A binder for the small ribosomal subunit protein uS8 of Mycoplasmoidaceae faces a chemically mixed surface. Leucine and aromatic side chains lie among lysine, arginine and glutamate, so covering the nonpolar patches also means accommodating charges, many of them on loops. Every structure here is a computed model, and every binding outcome is a prediction drawn from such models.

Target sequence: MYMDPISDLLLRIKTGTKTKRNSVVVKTSKLVTNILEILKNEGYIEGFKTESIGKNKNQTVVNLKYRNNVSSITGLKQISKPGLRIYSEAQKLPKVLNGLGIAIISTSMGLMTDKNAKKNNVGGEVIAYVW

Starting minibinder, 67 residues: SEEDKKEIRAMLREAFRLREEADEDPEALEESRLIVAEMIHRFGLEAVMEEIRAGSSNPNVAPIPQQ

Computed backbone of the complex, before any changes:
């Protein structure tokens, strides 16, 4: 069954953290890779690696991060969805936990955090909150 | 409880302080994430959000309802 790629990614990470898995497998794509790079750079995951599972088939393994059995990711929420896209101007970008979390923004300059989008004075589509 | 609120506020102060340093100090980023995770684990998201809202004048603070 087709599932929105962002929804599928976030669900797999959310379920993995709830069940204390060391890693989760997600579908490989440029969009998924860009989101995972942000999560890595923001300290939410240890990292990720894309590997071949057959001819012209790849998978991406996400290494989840824990300290004292508490996940670095406390929550994830998809904001912009198929059928209801949510946009924000640079000056009105949402601040998750007043800046202690992040919002992932899709801008004309690429995918970035709310902090970076504000710094570059660009708005865009509000993809997800992470905290 | 009032004691919980005081502890949440102290943890929020430290997390925000570390976040100010995070661009230049990866360990500060890591520690801020740990404090937030511990705070939410111990007290719950709703209690943490209540204290964030009480202490903030920022109109852009995102609403995050607990599921």
């Amino acid at each position: 069954m087709y599932m929105d790629p962002i929804s599928d990614l976030l669900l797999r990470i959310k379920t993995g953290t709830k069940t204390k898995r060391n890693s989760v497998v997600v579908k490989t794509s440029k969009l998924v890779t860009n989101i995972l790079e942000i999560l890595k750079n923001e300290g939410y995951i240890e990292g990720f690696k894309t590997e071949s599972i057959g001819k012209n088939k790849n998978q991406t393994v996400v290494n989840l991060k824990y300290r004292n059995n508490v996940s670095s990711i406390t929550g994830l929420k998809q904001i912009s969805k198929p059928g209801l896209r949510i946009y924000s101007e640079a000056q009105k970008l949402p601040k998750v936990l007043n800046g202690l979390g992040i919002a992932i923004i899709s801008t004309s300059m690429g995918l970035m955090t709310d902090k970076n989008a504000k710094k570059n004075n660009v708005g865009g589509e509000v993809i997800a909150y992470v905290w | 409880s009032e004691e919980d609120k005081k502890e949440i506020r102290a943890m929020l102060r430290e997390a925000f302080r570390l976040r100010e340093e995070a661009d230049e100090d990866p360990e500060a980023l890591e520690e801020s994430r740990l404090i937030v995770a511990e705070m939410i684990h111990r007290f719950g998201l709703e209690a943490v959000m209540e204290e964030i809202r009480a202490g903030s004048s920022n109109p852009n603070v995102a609403p995050i309802p607990q599921q």

Each variant carries two substitutions in the binder and is compared with the reference, the best design so far, which is initially the starting sequence.

## Positions 30 and 34

Glutamine replaces Glu30, which forms a salt bridge with target Lys65, and glutamate replaces Leu34, which lies against target Arg67. The pair is predicted to be harmless, and the reference stays. Gln30 hydrogen-bonds to the target's Lys65 and Ser72, while Glu34 pairs with Arg67. One salt bridge probably offsets the loss of another.

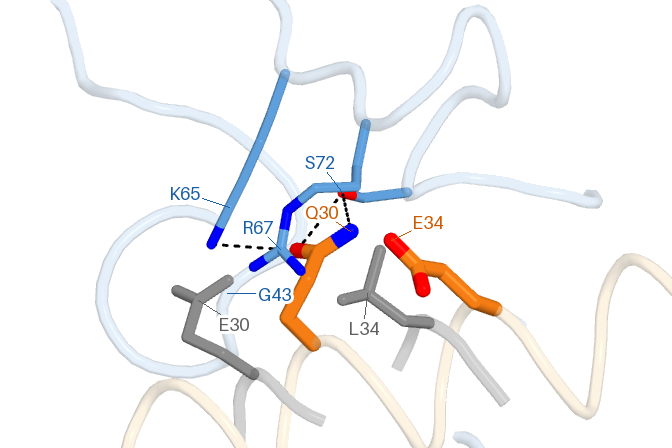
Gln30 and Glu34 near target Lys65, Arg67 and Ser72, with old side chains gray, new ones orange and target residues blue. These views use one predicted model apiece and draw its polar contacts as dashes; the text follows the consensus of the predictions, so the two can differ.

## Positions 16 and 29

This variant has methionine in place of Phe16, which touches target Asn98 and Leu100, and arginine in place of Leu29, which touches target Glu42. The modelled interface deteriorates, and both are dropped. Met16 keeps only Leu100, and Arg29 meets Glu42 without forming a salt bridge. Packing seems to be lost with no electrostatic return.

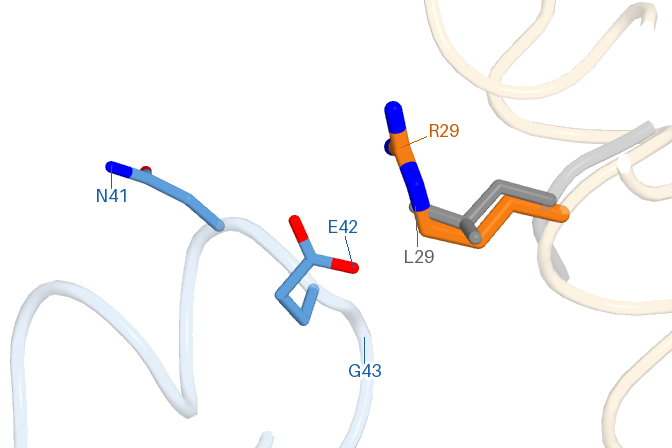
Arginine in place of Leu29, beside target Asn41, Glu42 and Gly43.

## Positions 45 and 52

In the third helix, phenylalanine replaces Leu45, a neighbour of target Trp131, and leucine replaces Ile52, which rests on target Leu97. The combination is predicted to be harmful and is discarded. Both contacts survive, and Leu52 also reaches target Asn98, but the binder's Asn58 and Asn60 lose hydrogen bonds. Altered side-chain shape may displace their loop.

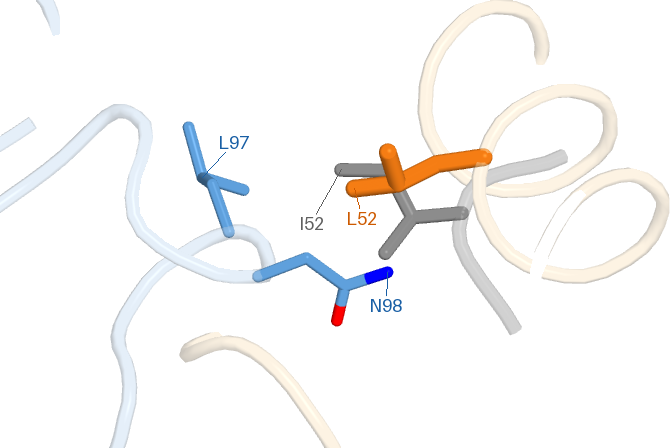
Leucine in place of Ile52, with target Leu97 and Asn98.

## Positions 45 and 65

Phenylalanine again replaces Leu45 beside target Trp131, now with alanine in place of Pro65, which grazes target Lys77. The prediction is essentially unchanged, so the reference stands. Phe45 still lies against Trp131, and Ala65 remains peripheral. This tolerance suggests that Leu52 causes the preceding setback, although Ala65 could be compensating here.

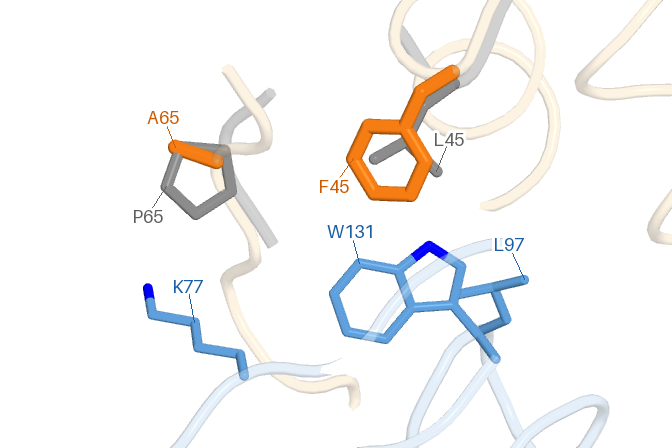
Phe45 and Ala65 near target Lys77, Leu97 and Trp131.

## Positions 29 and 45

Asparagine takes the place of Leu29, next to target Glu42, and methionine that of Leu45, next to target Trp131. The changes are predicted to be harmless but are not adopted. Asn29 adds a hydrogen bond to the backbone of target Asn41, whereas Met45 only brushes Trp131. A polar gain may balance looser packing.

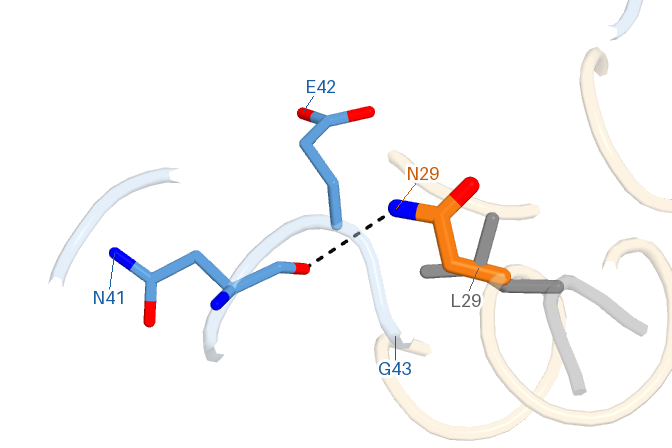
Asparagine in place of Leu29, near target Asn41, Glu42 and Gly43.

## Positions 15 and 65

Methionines replace Ala15, which touches target Leu100, and Pro65, at the fringe of target Lys77. The modelled interface deteriorates, leaving the reference in place. Met65 reaches target Trp131 and Met15 keeps Leu100, but the binder's Phe16 loses its hold on target Asn98 and Leu100. The larger residue at 15 may crowd out its neighbour.

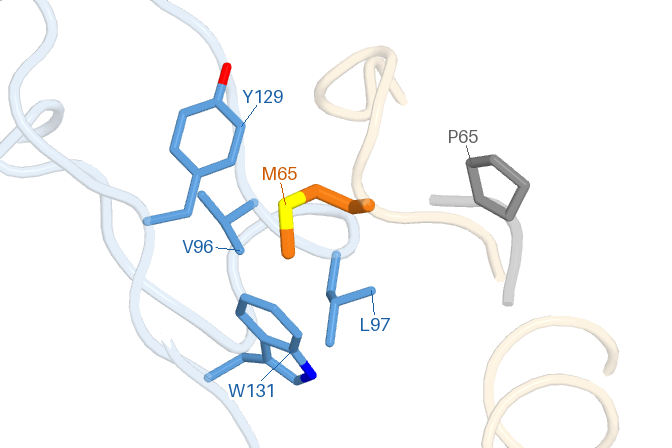
Methionine in place of Pro65 near target Leu97, Tyr129 and Trp131, with the old binder superimposed on the new pose.

## Positions 32 and 34

Asparagine replaces Ser32, which has no persistent target contact, and phenylalanine replaces Leu34, which touches target Arg67. The pair is predicted to be helpful, and this variant becomes the reference. Phe34 spreads across the target's Lys65, Tyr66, Arg67 and Ser72, while Asn32 just reaches Leu100. A flat ring suits the long hydrocarbon stems of lysine and arginine, making Phe34 the likelier contributor, though it is not tested alone.

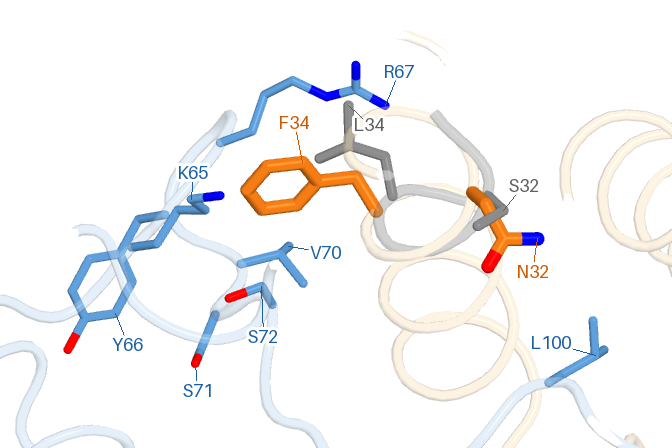
Phe34 and Asn32 with target Lys65, Tyr66, Arg67, Ser72 and Leu100.

## Positions 34 and 40

Alanine replaces Phe34, the ring covering the target's Lys65 to Arg67 and Ser72, and lysine replaces Ile40, which lies on target Thr74. The modelled interface deteriorates sharply, and neither is kept. Ala34 retains only Arg67, and the binder's Ala37 loses target Ser72. Lys40 hydrogen-bonds to the Thr74 backbone. Removing the ring plausibly leaves a gap, but putting a charge at a nonpolar position may also be costly.

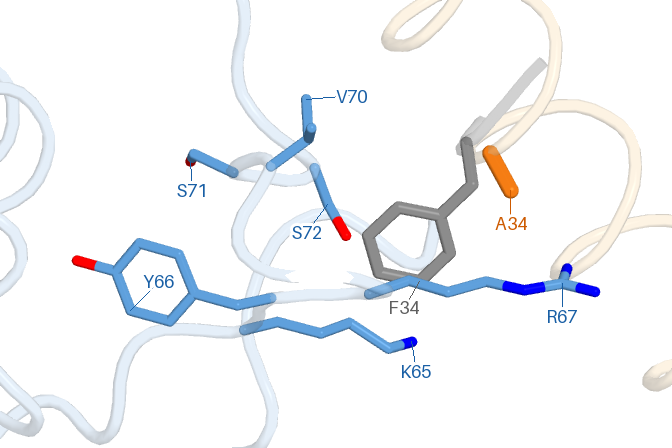
Alanine in place of Phe34, facing target Lys65, Tyr66, Arg67 and Ser72.

## Positions 16 and 52

Methionine stands in for Phe16 and lysine for Ile52, residues that together cover target Leu97, Asn98 and Leu100. The variant is rejected, as the changes are predicted to be harmful. Met16 hardly reaches Leu100, and Lys52 leaves Leu97 for Asn98 and Leu100. Both probably weaken the nonpolar cover over this target loop.

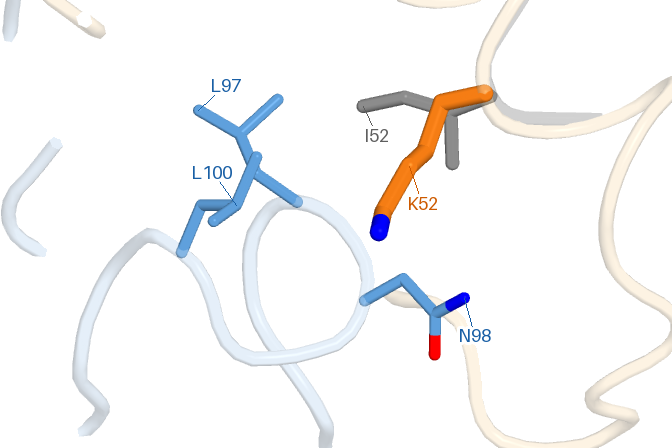
Lysine in place of Ile52, near target Leu97, Asn98 and Leu100.

## Positions 38 and 63

Here tryptophan replaces Glu38, which skims target Val70, and leucine replaces Pro63, in light contact with target Lys95, Val96 and Tyr129. The predicted effect is neutral, and the reference is retained. Trp38 settles against Val70, while Leu63 has no lasting partner. Small gains and losses at the margins may cancel.

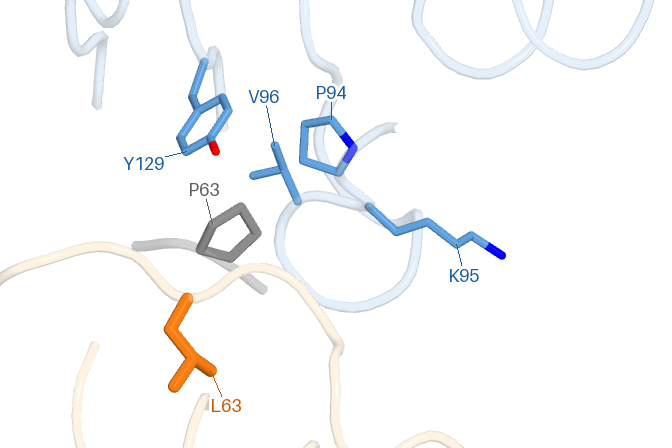
Leucine in place of Pro63, near target Lys95, Val96 and Tyr129.

## Positions 16 and 62

Leucine replaces Phe16, over target Asn98 and Leu100, and valine replaces Ala62, against target Val96. The substitutions are predicted to be harmless, with no gain to carry forward. Leu16 holds only Leu100, but Val62 adds target Pro94 and Tyr129 and a backbone hydrogen bond with Lys95. Either leucine suffices at 16 or valine makes up the difference.

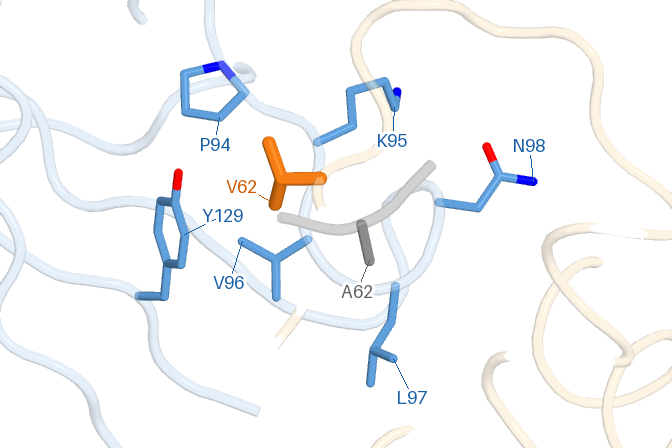
Valine in place of Ala62, among target Pro94, Lys95, Val96 and Tyr129.

## Positions 30 and 66

This variant has arginine in place of Glu30, now only marginally touching target Lys65, and glutamate in place of Gln66, which has no stable partner. The modelled interface improves, giving a new reference. Arg30 sits near the like charge of target Arg67, and Glu66 only grazes target Lys77, Ile79 and Tyr129, so their own contacts explain little. The benefit may be indirect: the binder's Glu38 gains a salt bridge with Arg67, and its Pro65 gains contact with target Pro94.

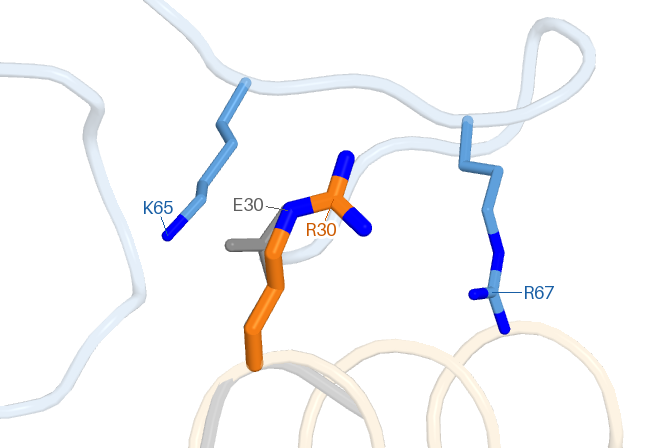
Arginine in place of Glu30, beside target Lys65 and Arg67.

## Positions 12 and 63

Methionine replaces Leu12, at the edge of target Leu100, and glutamine replaces Pro63, which now rests on target Leu97 and shares a backbone hydrogen bond with it. Together they are predicted to be harmful and are set aside. Both lose those contacts, and the binder's Pro65 leaves target Pro94, Lys95 and Tyr129. Proline's rigidity may matter in this arrangement of the tail, although leucine at 63 is tolerated in the earlier reference.

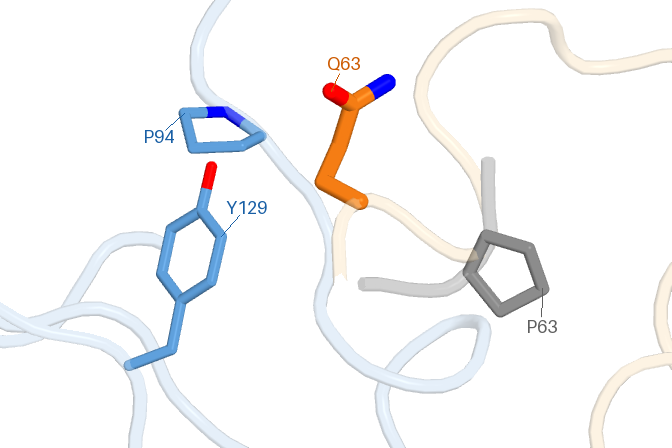
Glutamine in place of Pro63 near target Pro94 and Tyr129, with the old binder overlaid on the new pose.

## Positions 23 and 33

Glutamate replaces Asp23, the salt-bridge partner of target Lys115, and glutamine replaces Arg33. That arginine pairs with target Glu42 and hydrogen-bonds to the Tyr44 side chain and the Glu42 and Leu100 backbones. The modelled interface deteriorates greatly, and the reference stands. Glu23 preserves its salt bridge, but of these polar links Gln33 keeps only the Glu42 backbone bond. Being shorter and uncharged, it probably cannot tie the two target loops together.

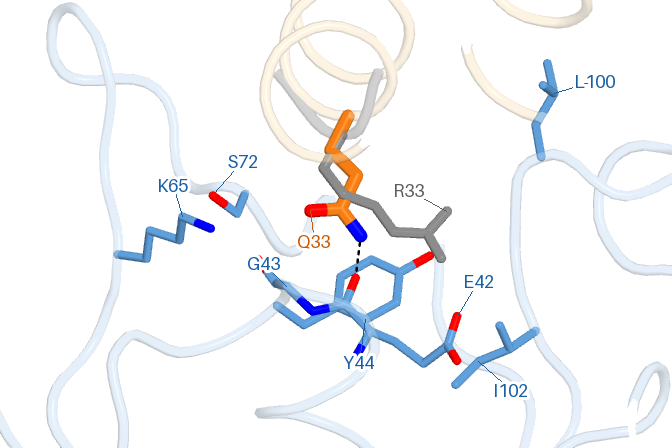
Glutamine in place of Arg33, with target Glu42, Gly43, Tyr44 and Leu100.

## Positions 15 and 34

Arginine replaces Ala15, against target Leu100, and tyrosine replaces Phe34, against target Lys65 to Arg67 and Ser72. The pair is predicted to be very harmful and is abandoned. Tyr34 keeps the same partners, and Arg15 even adds a hydrogen bond to the backbone of target Gly99, so the contacts do not explain so large a loss. Crowding at 15 would fit the earlier methionine result, but a poorly accommodated tyrosine hydroxyl is also possible.

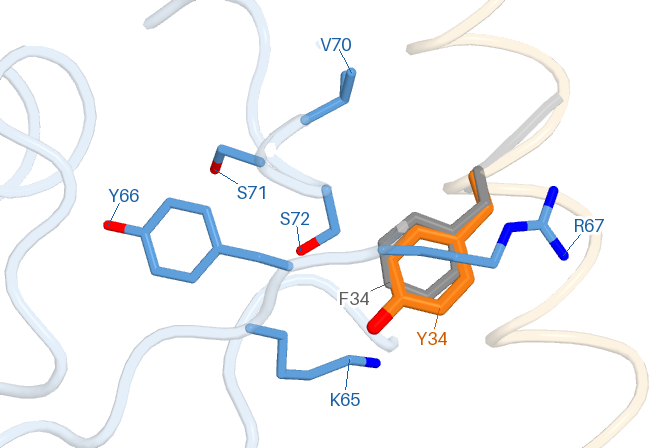
Tyrosine in place of Phe34, against target Lys65, Tyr66, Arg67 and Ser72.

## Positions 45 and 56

Alanine takes the place of Leu45, on target Trp131, and leucine that of Ser56, loosely adjoining target Asn98. The modelled interface deteriorates, so neither is retained. Leu56 lies against Asn98, but Ala45 and the binder's Ile64 both lose Trp131. A methyl group is probably too small to maintain this nonpolar cluster.

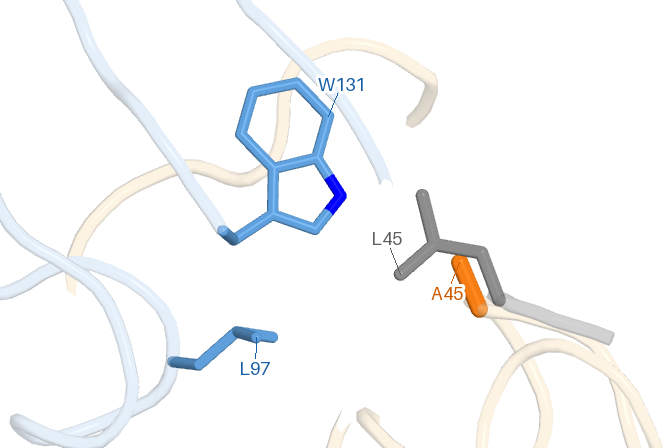
Alanine in place of Leu45, near target Leu97 and Trp131.

## Positions 16 and 66

Aspartate replaces Phe16, on target Asn98 and Leu100, and tyrosine replaces Glu66, which brushes target Lys77, Ile79 and Tyr129. The changes are predicted to be harmful, and the reference holds. Asp16 scarcely meets Leu100, Tyr66 of the binder makes only glancing contacts, and its Pro63 releases target Leu97. A carboxylate is probably a poor partner for Leu100, and removing the negative charge near Lys77 may add to the cost.

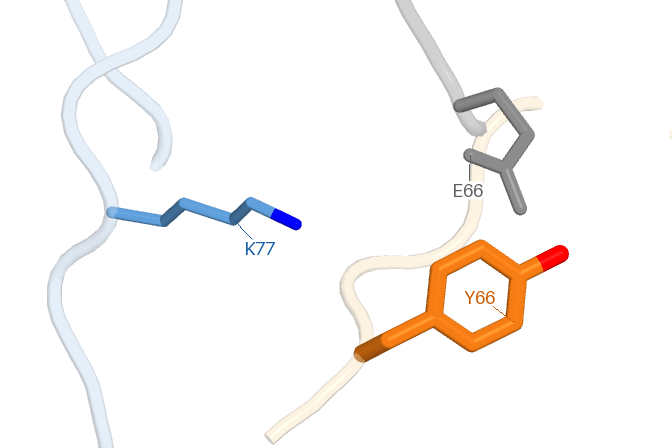
Tyrosine in place of Glu66 near target Lys77, with the old binder superimposed on the new pose.

## Positions 12 and 45

Valines replace Leu12, bordering target Leu100, and Leu45, lying on target Trp131. The modelled interface deteriorates, and both are dropped. Val12 loses contact, Val45 only grazes Trp131, and the binder's tail loses packing at Pro65 and Gln67. Valine's shorter reach and lower helix propensity are plausible causes.

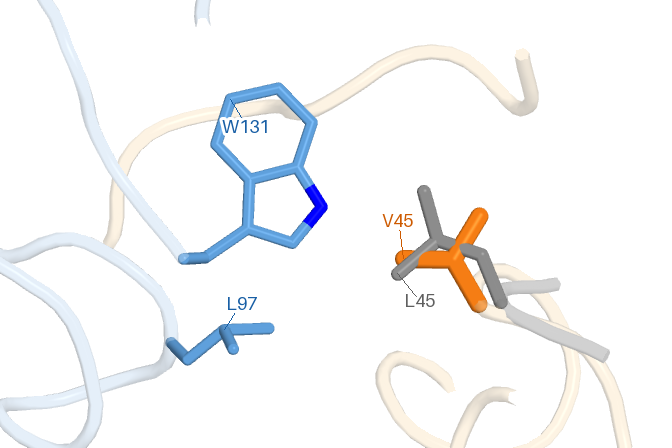
Valine in place of Leu45, beside target Leu97 and Trp131.

## What the target favors

The best design carries Arg30, Asn32, Phe34 and Glu66. It is predicted to bind better than the starting sequence, with a confidently modelled interface.

Final sequence: SEEDKKEIRAMLREAFRLREEADEDPEALRENRFIVAEMIHRFGLEAVMEEIRAGSSNPNVAPIPEQ

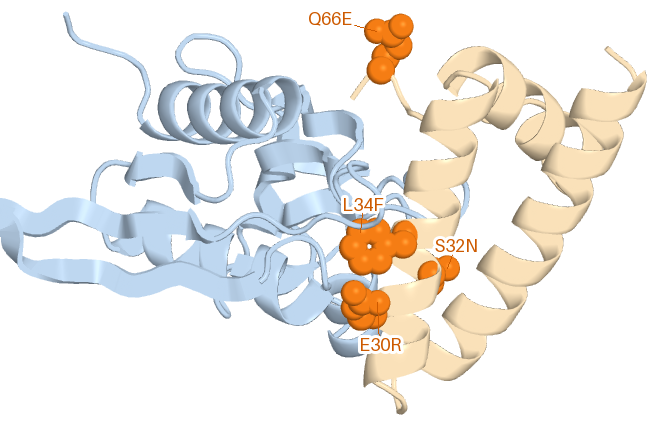
The final complex, with the target pale blue, the binder pale orange and side chains that differ from the start shown as orange spheres.

Because the substitutions come in pairs, preferences at single positions remain inferences. The predictions favor two anchors on the binder's second helix: arginine at 33, bridging the target's Glu42, Tyr44 and Leu100, and phenylalanine at 34, covering its Lys65 to Arg67 and Ser72. Binder acids at 31 and 38 complement target Arg67, and one at 23 complements Lys115.

Elsewhere the models favor fitted nonpolar side chains: alanine at 15 and phenylalanine, or perhaps leucine, at 16 against target Leu100; isoleucine at 40 against Thr74; isoleucine at 52 against Leu97; and a residue at least as large as leucine at 45 against Trp131. In the tail, binder Pro63, Ile64 and Pro65 cover the target surface around Leu97 and Tyr129.

The predictions argue against shortening or neutralizing Arg33, replacing Phe34 with alanine or tyrosine, enlarging Ala15, shrinking Leu45, and placing charges at 16, 40 or 52. A new hydrogen bond appears to be a poor exchange for a side chain that already fits.